Substitutions in a nanobody designed against the HigA antidote protein

The target is a HigA family addiction module antidote protein from Pseudomonadota, possibly a single domain of it.

Target sequence: MAGGPSACPATPASQNRLARAMCVPPRRINEIVHGQRAITADTALRLAHVLGTSAQFWLGLQADYDLEQARQVDMGGMVKLTG

Starting nanobody, numbered sequentially rather than by an antibody scheme: QVQLQESGGGLVQAGGSLRLSCAASERTFSDYAYGWFRQGPGKEREFAAAINRSGSRTYYADSVKGRFTISRDNDKNTVYLQMNSLKPDDTAVYYCAAIASRPEFLLLNQYFYEYWGQGTQVTVSS

Backbone model:
Amino acid sequence: MAGGPSACPATPASQNRLARAMCVPPRRINEIVHGQRAITADTALRLAHVLGTSAQFWLGLQADYDLEQARQVDMGGMVKLTG
Amino acid sequence: QVQLQESGGGLVQAGGSLRLSCAASERTFSDYAYGWFRQGPGKEREFAAAINRSGSRTYYADSVKGRFTISRDNDKNTVYLQMNSLKPDDTAVYYCAAIASRPEFLLLNQYFYEYWGQGTQVTVSS
């Protein structure tokens, strides 16, 4: 090694590396991790490209999470319209 | 802002056991989920285990399921990885990492983790 910071440690801050690879601000990744921002289609496409998955993989996980959070809603006052 | 330090690594014979510890800075320990990742010689870093903020849910890679147990002690601000029935393929540097994830599906992917320890070497001899 030539010394100094040119050595690439195996454990640098992964969120910053991810954000750079996705060409998004690090704040977007941080907000997603902290539950302050949903994974949108744009983010899912970028994640899929960078991490080698489908965009549908990420959108599916987000949708499942959103449904779980939303199931706290009381359905007792609602009326079925089918039938 | 979270500082992580792994300990407990070393040399152990195949079939043996080892317990890794990850000491975290105390102020925000309970706000984080934690994961253990490992990187074997010539391999990419891979997920091994994770535990959510409350400790109520744990996650394991298929390669370690049934042999490794992750736990956390909020009084000691410490995460543990109990490794039983060790195999030579378990030889790796083991890294502790912290994530403030509300969506738990993020816990399995190393690139979402915000804070990382320096790693501790585990060597399993045949």

Every structure and binding outcome here comes from computation, and nothing has been measured.

Round 1 evaluates I99->L + L106->V + L107->Y, all in the binder's CDR3 loop. This variant is predicted to bind far more weakly than the starting design, which remains the current lead. In the lead, I99 rests against target V33 and L106 against target I32 and V33, a hydrophobic patch on a helix, while L107 has no steady partner. The variant cannot be placed reliably on the target. Reshaping two aliphatic side chains may spoil their fit around target V33, although the new tyrosine could also be responsible.

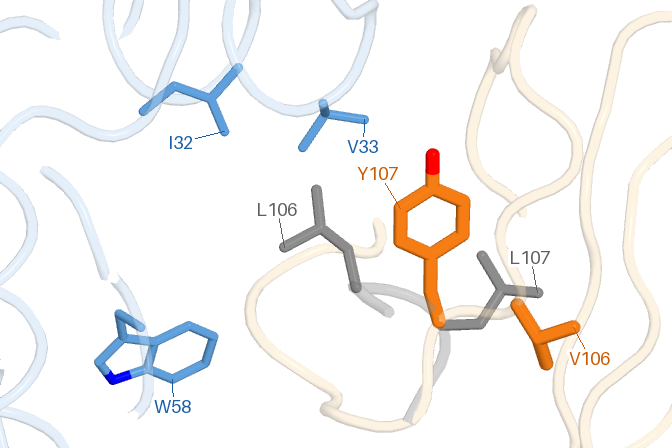
Binder L106->V and L107->Y overlaid on the earlier pose near target I32, V33 and W58, with old side chains gray, new ones orange and target residues blue. In every panel, a dashed line is a polar contact in that particular model; the text counts only contacts that most of the models share.

In round 2, due to S101->W + P103->A + F112->Y, the predicted interaction is severely undermined, and the lead stands. Binder F112 normally sits among target L18, I29, V33, L47 and W58, and its backbone hydrogen-bonds to target Q15. Tyrosine would bring a hydroxyl into these nonpolar surroundings. Alanine also removes the proline ring that meets target Y65, and tryptophan adds bulk where serine only grazes target V33. No dependable pose emerges to distinguish these possibilities.

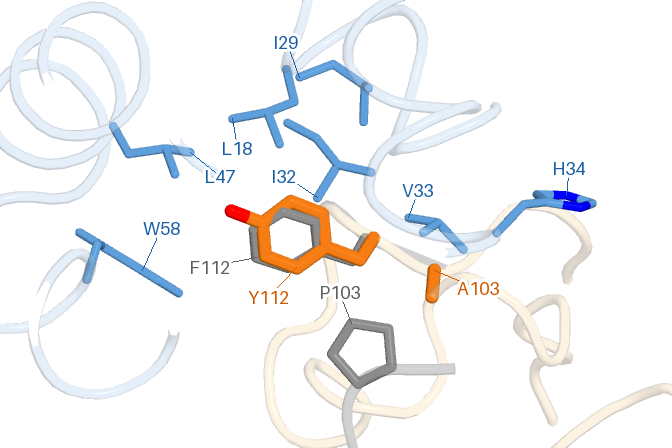
Binder F112->Y and P103->A overlaid on the earlier pose, with target L18, I29, V33, L47 and W58.

For P103->L + L108->S + E114->D in round 3, predicted binding moves neither up nor down appreciably, so the lead is unchanged. Binder L103 keeps the contact with target Y65 and adds target I32, the shorter D114 forms a hydrogen bond to target Q15, and position 108 stays clear of the target. Binder S101 gains a hydrogen bond to the backbone of target V33, while R102 loses its own, along with its contacts to target H34 and G35. The gains and losses may cancel.

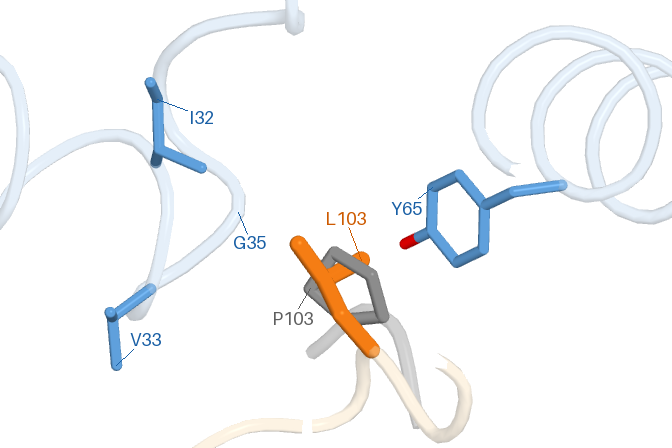
Binder P103->L with target I32, V33, G35 and Y65.

In round 4, the modeled complex suggests that S101->L + Y111->F + E114->N tightens binding, and this variant becomes the current lead. Binder L101 makes a firmer contact with target V33 than serine does. F111 retains target L18 and L51 and adds target A13. The short, neutral amide of N114 hydrogen-bonds to the backbone of target Q15, a residue that glutamate merely lies against. Elsewhere, binder F105 reaches target W58, and framework W116 meets target P12 and bonds to the backbone of target A13, though F112 loses target V33 and L47. The added hydrogen bonds plausibly help, but no substitution is tested alone.

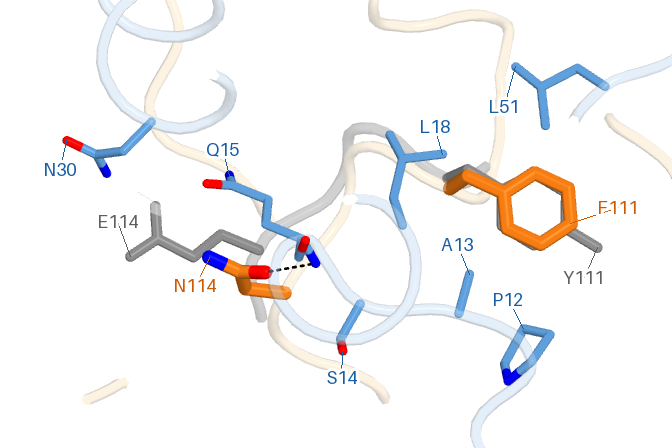
Binder Y111->F and E114->N with target A13, Q15, L18 and L51.

Round 5, L107->Y + L108->P + N114->E, is likely a large setback and is not kept. The model finds no convincing placement. Neither leucine has a steady target contact in the lead, so any effect of replacing them might come through the shape of the loop. Glutamate removes the amide that bonds to the backbone of target Q15, but the starting design docks with glutamate here, so that loss seems an incomplete explanation.

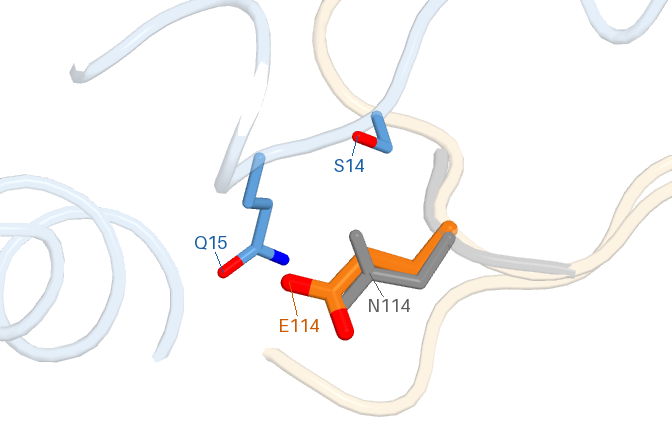
Binder N114->E overlaid on the earlier pose beside target S14 and Q15.

With L107->Y + F111->Y + N114->E in round 6, the binder likely ranks far below the current lead, which is retained. Its position on the target is uncertain. Two substitutions restore starting residues, putting a hydroxyl back on the ring beside target L18 and L51 and an acid beside target Q15. Only L101 and Y107 therefore separate this variant from the start. Tyrosine at 107 has now accompanied several large losses, which the lead's contacts do not explain.

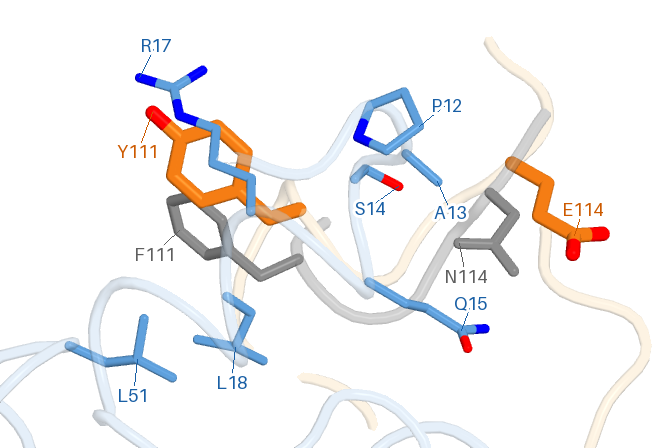
Binder F111->Y and N114->E with target A13, Q15, L18 and L51.

Round 7 evaluates I99->L + F111->Y + N114->E. This binder is expected to bind much more weakly than the lead and is set aside. The same two reversions again give no trustworthy pose, this time without Y107. The only differences from the start are L99 and L101, both at positions facing target V33. Moving the branch point at 99 may disturb that fit, or L101 may be poorly suited to the restored residues.

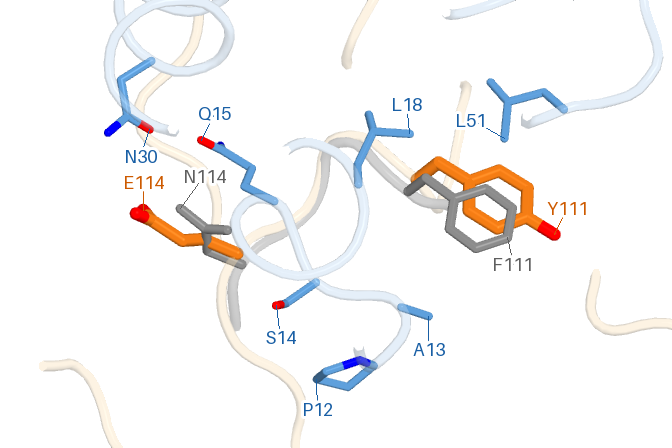
Binder F111->Y and N114->E with target P12, S14, Q15, L18 and L51.

In round 8, due to N109->D + F112->A + N114->Q, the modeled interaction is greatly weakened, and the lead holds. Alanine strips away the ring that lies against target L18 and W58, probably leaving a hydrophobic cavity. Aspartate puts a charge where N109 brushes target L51 and W58, and glutamine lengthens the side chain that bonds to target Q15. Any of these could contribute, and the complex is too uncertain to show new contacts.

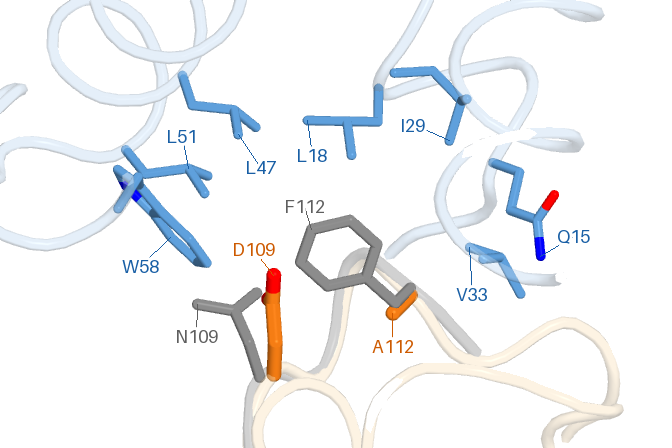
Binder F112->A and N109->D overlaid on the earlier pose, with target L18, L47, L51 and W58.

For A100->P + P103->L + Y113->F in round 9, predicted binding falls steeply, and the variant is dropped without a settled pose. In the lead, binder A100 lightly touches target V33 and H34, P103 lies against target V33, G35 and Y65, and Y113 skims target A13, S14 and Q15. Leucine at 103 is tolerated in round 3, so suspicion falls more on the other changes or the combination. Proline at 100 restricts the backbone and could bend the loop away from the target.

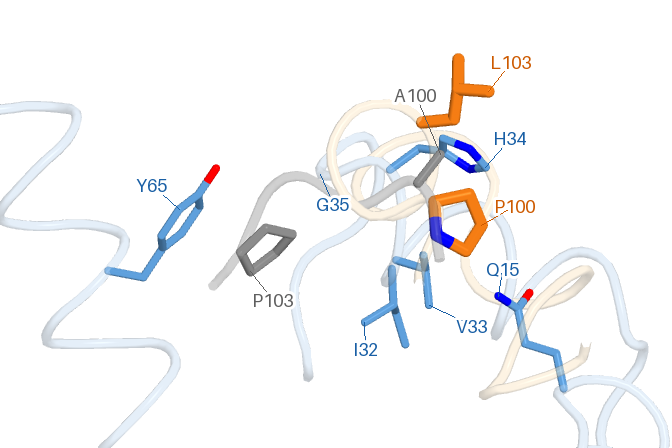
Binder P103->L and A100->P overlaid on the earlier pose, with target V33, H34, G35 and Y65.

In round 10, the modeled complex suggests that R102->F + P103->E + Y113->H greatly loosens binding, so the lead stays. The binder adopts a different pose. The backbone hydrogen bond between binder R102 and target V33 disappears, and F102 instead contacts target I32, G35 and Y65. E103 only grazes target V33, and H113 remains peripheral, near target A13 and S14. Phenylalanine appears to take over surface that the proline covers in the lead, without making up for the original arrangement.

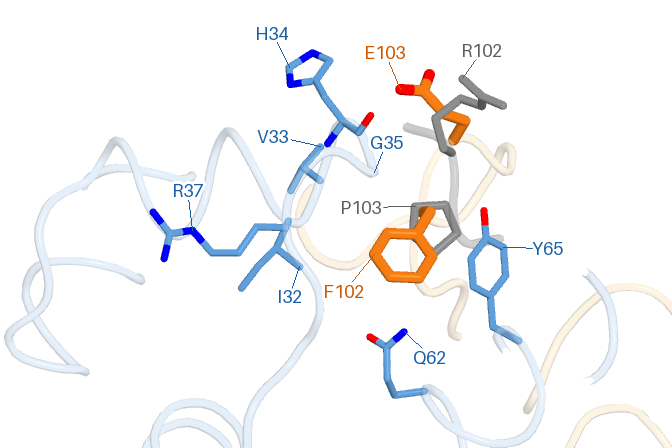
Binder R102->F and P103->E with target I32, V33, G35 and Y65.

Round 11, L101->Q + R102->K + F105->K, is likely a major setback and is discarded. In the lead, binder F105 is surrounded by target I39, W58, L61, Q62 and Y65. Lysine would replace a broad aromatic face with a flexible, charged chain in this mostly nonpolar site. Glutamine also makes the contact with target V33 more polar, whereas lysine at 102 could in principle keep the backbone bond. Losing F105 is a plausible main cause, but no reliable complex is available to check it.

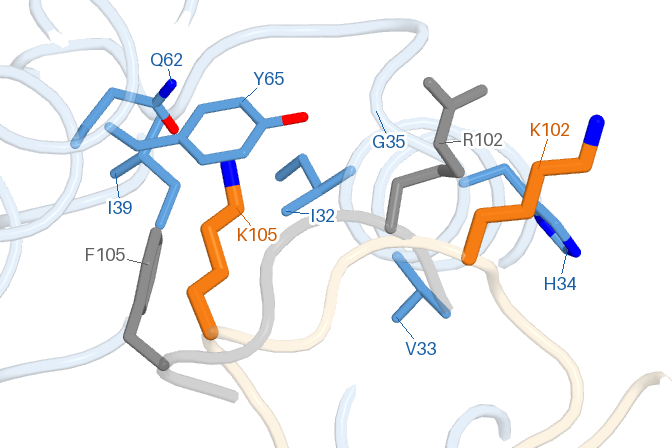
Binder F105->K and R102->K overlaid on the earlier pose, with target V33, I39, Q62 and Y65.

With I99->Y + F112->Y + N114->T in round 12, the binder is predicted to rank far below the lead, which continues. Its docking is unresolved. Y99 places a large ring against target V33, and threonine may be too short to reproduce the asparagine's bond to target Q15. As in round 2, tyrosine at 112 accompanies a large loss, consistent with a pocket that accepts a phenyl ring but not an added hydroxyl.

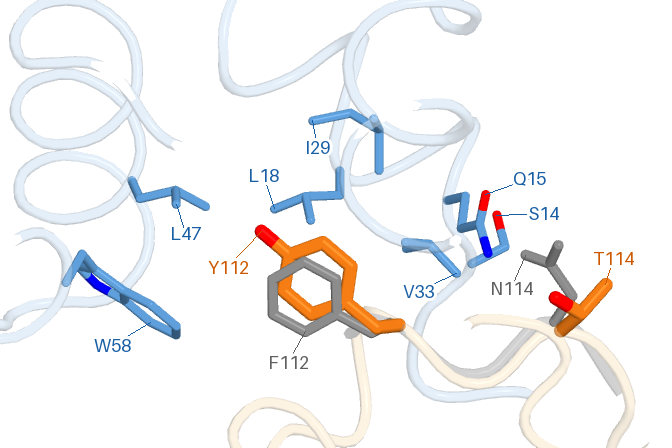
Binder F112->Y and N114->T overlaid on the earlier pose, with target Q15, L18, L47 and W58.

Round 13 evaluates I99->R + P103->V + F105->W. Predicted binding is far weaker, and the lead is kept. Arginine brings a charge to target V33, valine gives up the proline's backbone constraint beside target G35 and Y65, and tryptophan enlarges the ring between target I39, L61 and Y65. No clear binding mode results. Aromatic character alone may not suffice at 105, though the other substitutions prevent a firm conclusion.

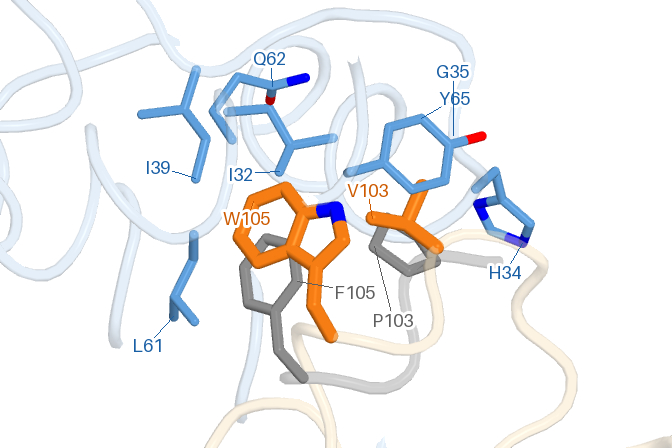
Binder F105->W and P103->V with target G35, I39, L61, Q62 and Y65.

In round 14, due to I99->H + A100->Y + F111->K, the computed interaction is badly undermined, leaving the lead in place. Lysine removes the ring that covers target A13, L18 and L51 and offers a charge to this nonpolar patch. Histidine is more polar than the isoleucine against target V33, and tyrosine may crowd target V33 and H34 where alanine just reaches them. These remain inferences, since the variant has no well-defined pose.

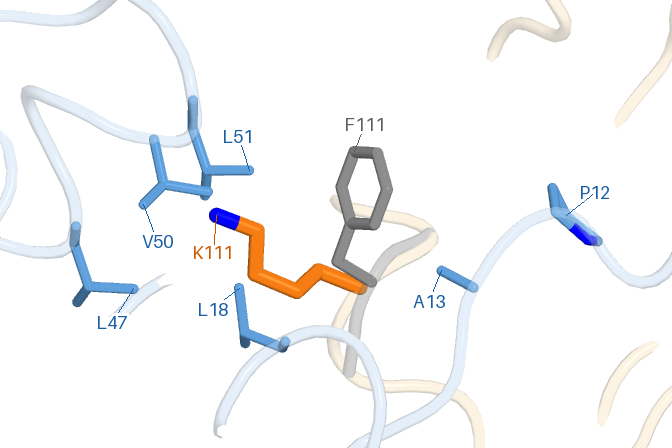
Binder F111->K overlaid on the earlier pose, with target A13, L18, L47 and L51.

For P103->K + Q110->L + F112->W in round 15, the predicted direction is sharply downward, and the lead is unaltered. The model cannot seat the variant with confidence. Binder Q110 makes only a glancing contact with target A13, while lysine at 103 trades a compact ring for a long charged chain. Tryptophan may overfill the site by target L18 and W58. Smaller, larger and more polar residues at 112 have all accompanied large losses, suggesting a close fit for phenylalanine.

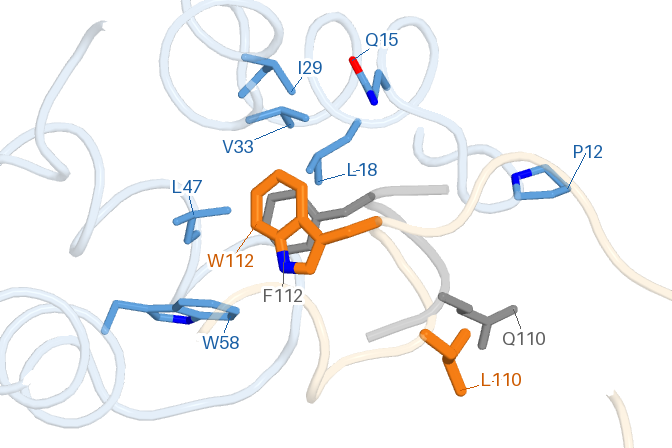
Binder F112->W and Q110->L with target Q15, L18, I29, L47 and W58.

In round 16, modeling suggests that I99->L + P103->W + N109->D loosens binding considerably, and the variant is not carried forward. Tryptophan may be too large for the proline's place among target V33, G35 and Y65. Leucine against target V33 and aspartate near target L51 and W58 both recur from earlier weak variants. With no credible pose, the blame cannot be divided.

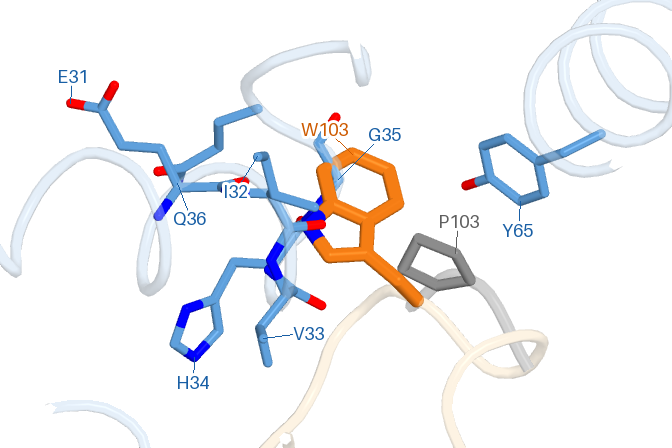
Binder P103->W overlaid on the earlier pose, with target I32, V33, G35 and Y65.

Round 17, L101->A + L108->P + F111->Y, is likely an improvement and becomes the current lead. Binder A101 only brushes target V33, P108 has no steady target contact, and Y111 keeps target L18 and L51 but gives up target A13. Binder F112 regains target V33, while F105 loses target W58. These contacts do not readily explain the gain, although proline might stiffen the loop and alanine might let it settle. P108 and Y111 both appear in much weaker variants that carry L101 and E114, so their value seems to depend on context.

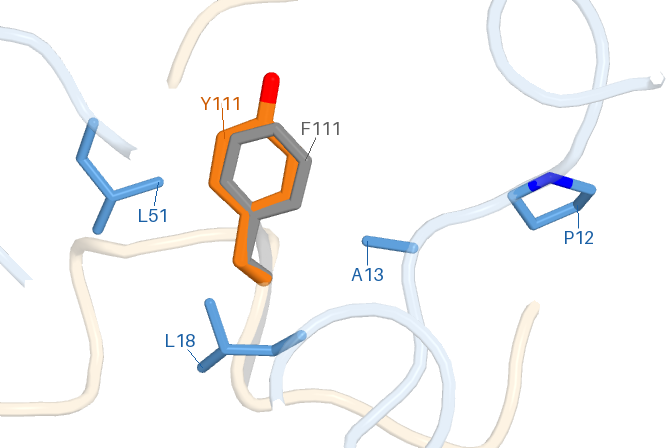
Binder F111->Y with target P12, A13, L18 and L51.

With A100->M + F105->W + N114->Y in round 18, the binder likely ranks far below the new lead and is passed over. Each side chain grows: methionine beside target V33 and H34, tryptophan among target I39, L61, Q62 and Y65, and tyrosine in place of the amide bonded to target Q15. Crowding could explain the lack of a consistent pose, and would agree with the earlier result for tryptophan at 105.

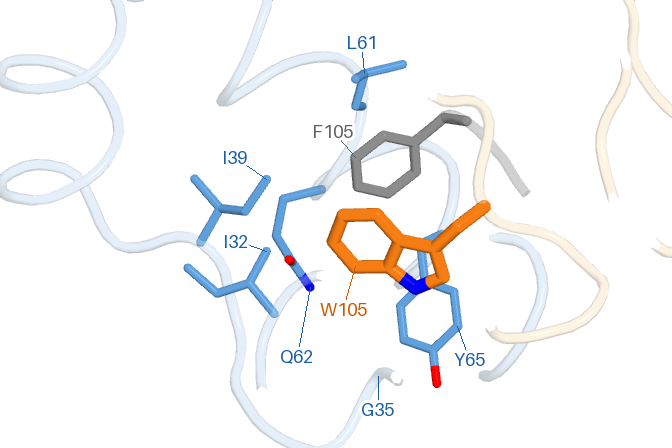
Binder F105->W with target I39, L61, Q62 and Y65.

Round 19 evaluates A101->S + P103->L + N114->E. This binder is predicted to bind more weakly than the lead, which is retained. Binder S101 hydrogen-bonds to the backbone of target V33 while R102 loses its bond there, the same exchange as in round 3. L103 keeps target Y65, but both it and R102 lose target G35, and F105 loses target Q62. E114 only skims target Q15, N30 and H34. Round 3 breaks even with a hydrogen bond from position 114, so the absence of one here may contribute to the decline.

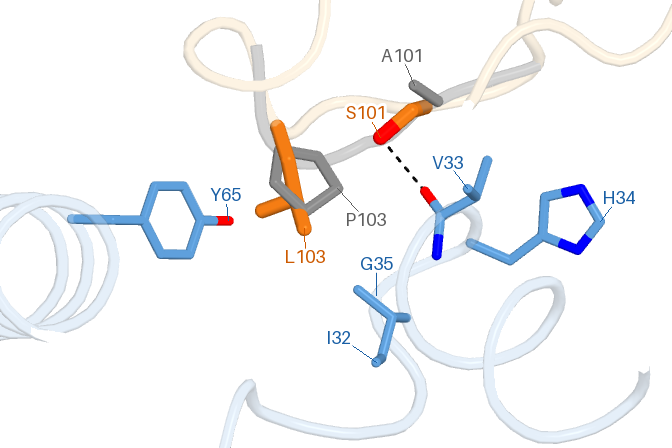
Binder P103->L and A101->S with target I32, V33, G35 and Y65.

The best design overall is that of round 17, which differs from the start by S101->A + L108->P + E114->N. It is predicted to bind far better than the starting nanobody, with moderate confidence in the modeled interface.

Final sequence: QVQLQESGGGLVQAGGSLRLSCAASERTFSDYAYGWFRQGPGKEREFAAAINRSGSRTYYADSVKGRFTISRDNDKNTVYLQMNSLKPDDTAVYYCAAIAARPEFLLPNQYFYNYWGQGTQVTVSS

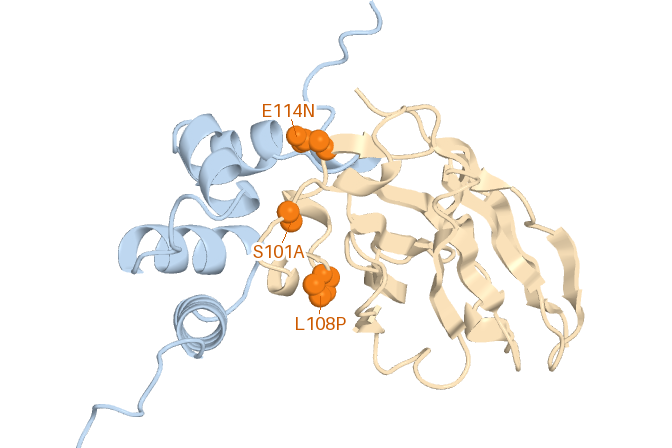
The whole final complex, with the target pale blue, the binder pale orange and side chains that differ from the start as orange spheres.

The predictions favor a CDR3 that fits closely sized hydrophobic side chains against the target's helices. Binder F112 occupies the pocket of target L18, I29, V33, L47 and W58, and F105 lies among target I39, L61, Q62 and Y65, with phenylalanine preferred at both. Position 111 suits phenylalanine or tyrosine over target L18 and L51. Binder I99 and L106 cover the patch at target I32 and V33, and P103 meets target G35 and Y65, where leucine is tolerated in one combination.

The favored polar contacts are hydrogen bonds to the target's backbone, from binder N114 to target Q15, from the R102 backbone to target V33, and from framework W116 to target A13. Binder R57 in CDR2 adds a salt bridge to target E68. The best design also has alanine at 100 and 101, a neutral N109 against target W58, and proline at 108.

The predictions disfavor replacing I99, F105 or F112, adding charge at the hydrophobic contacts, enlarging A100, placing tyrosine at 107 and returning to glutamate at 114. Because substitutions are always tested in groups, these preferences describe combinations more securely than single residues.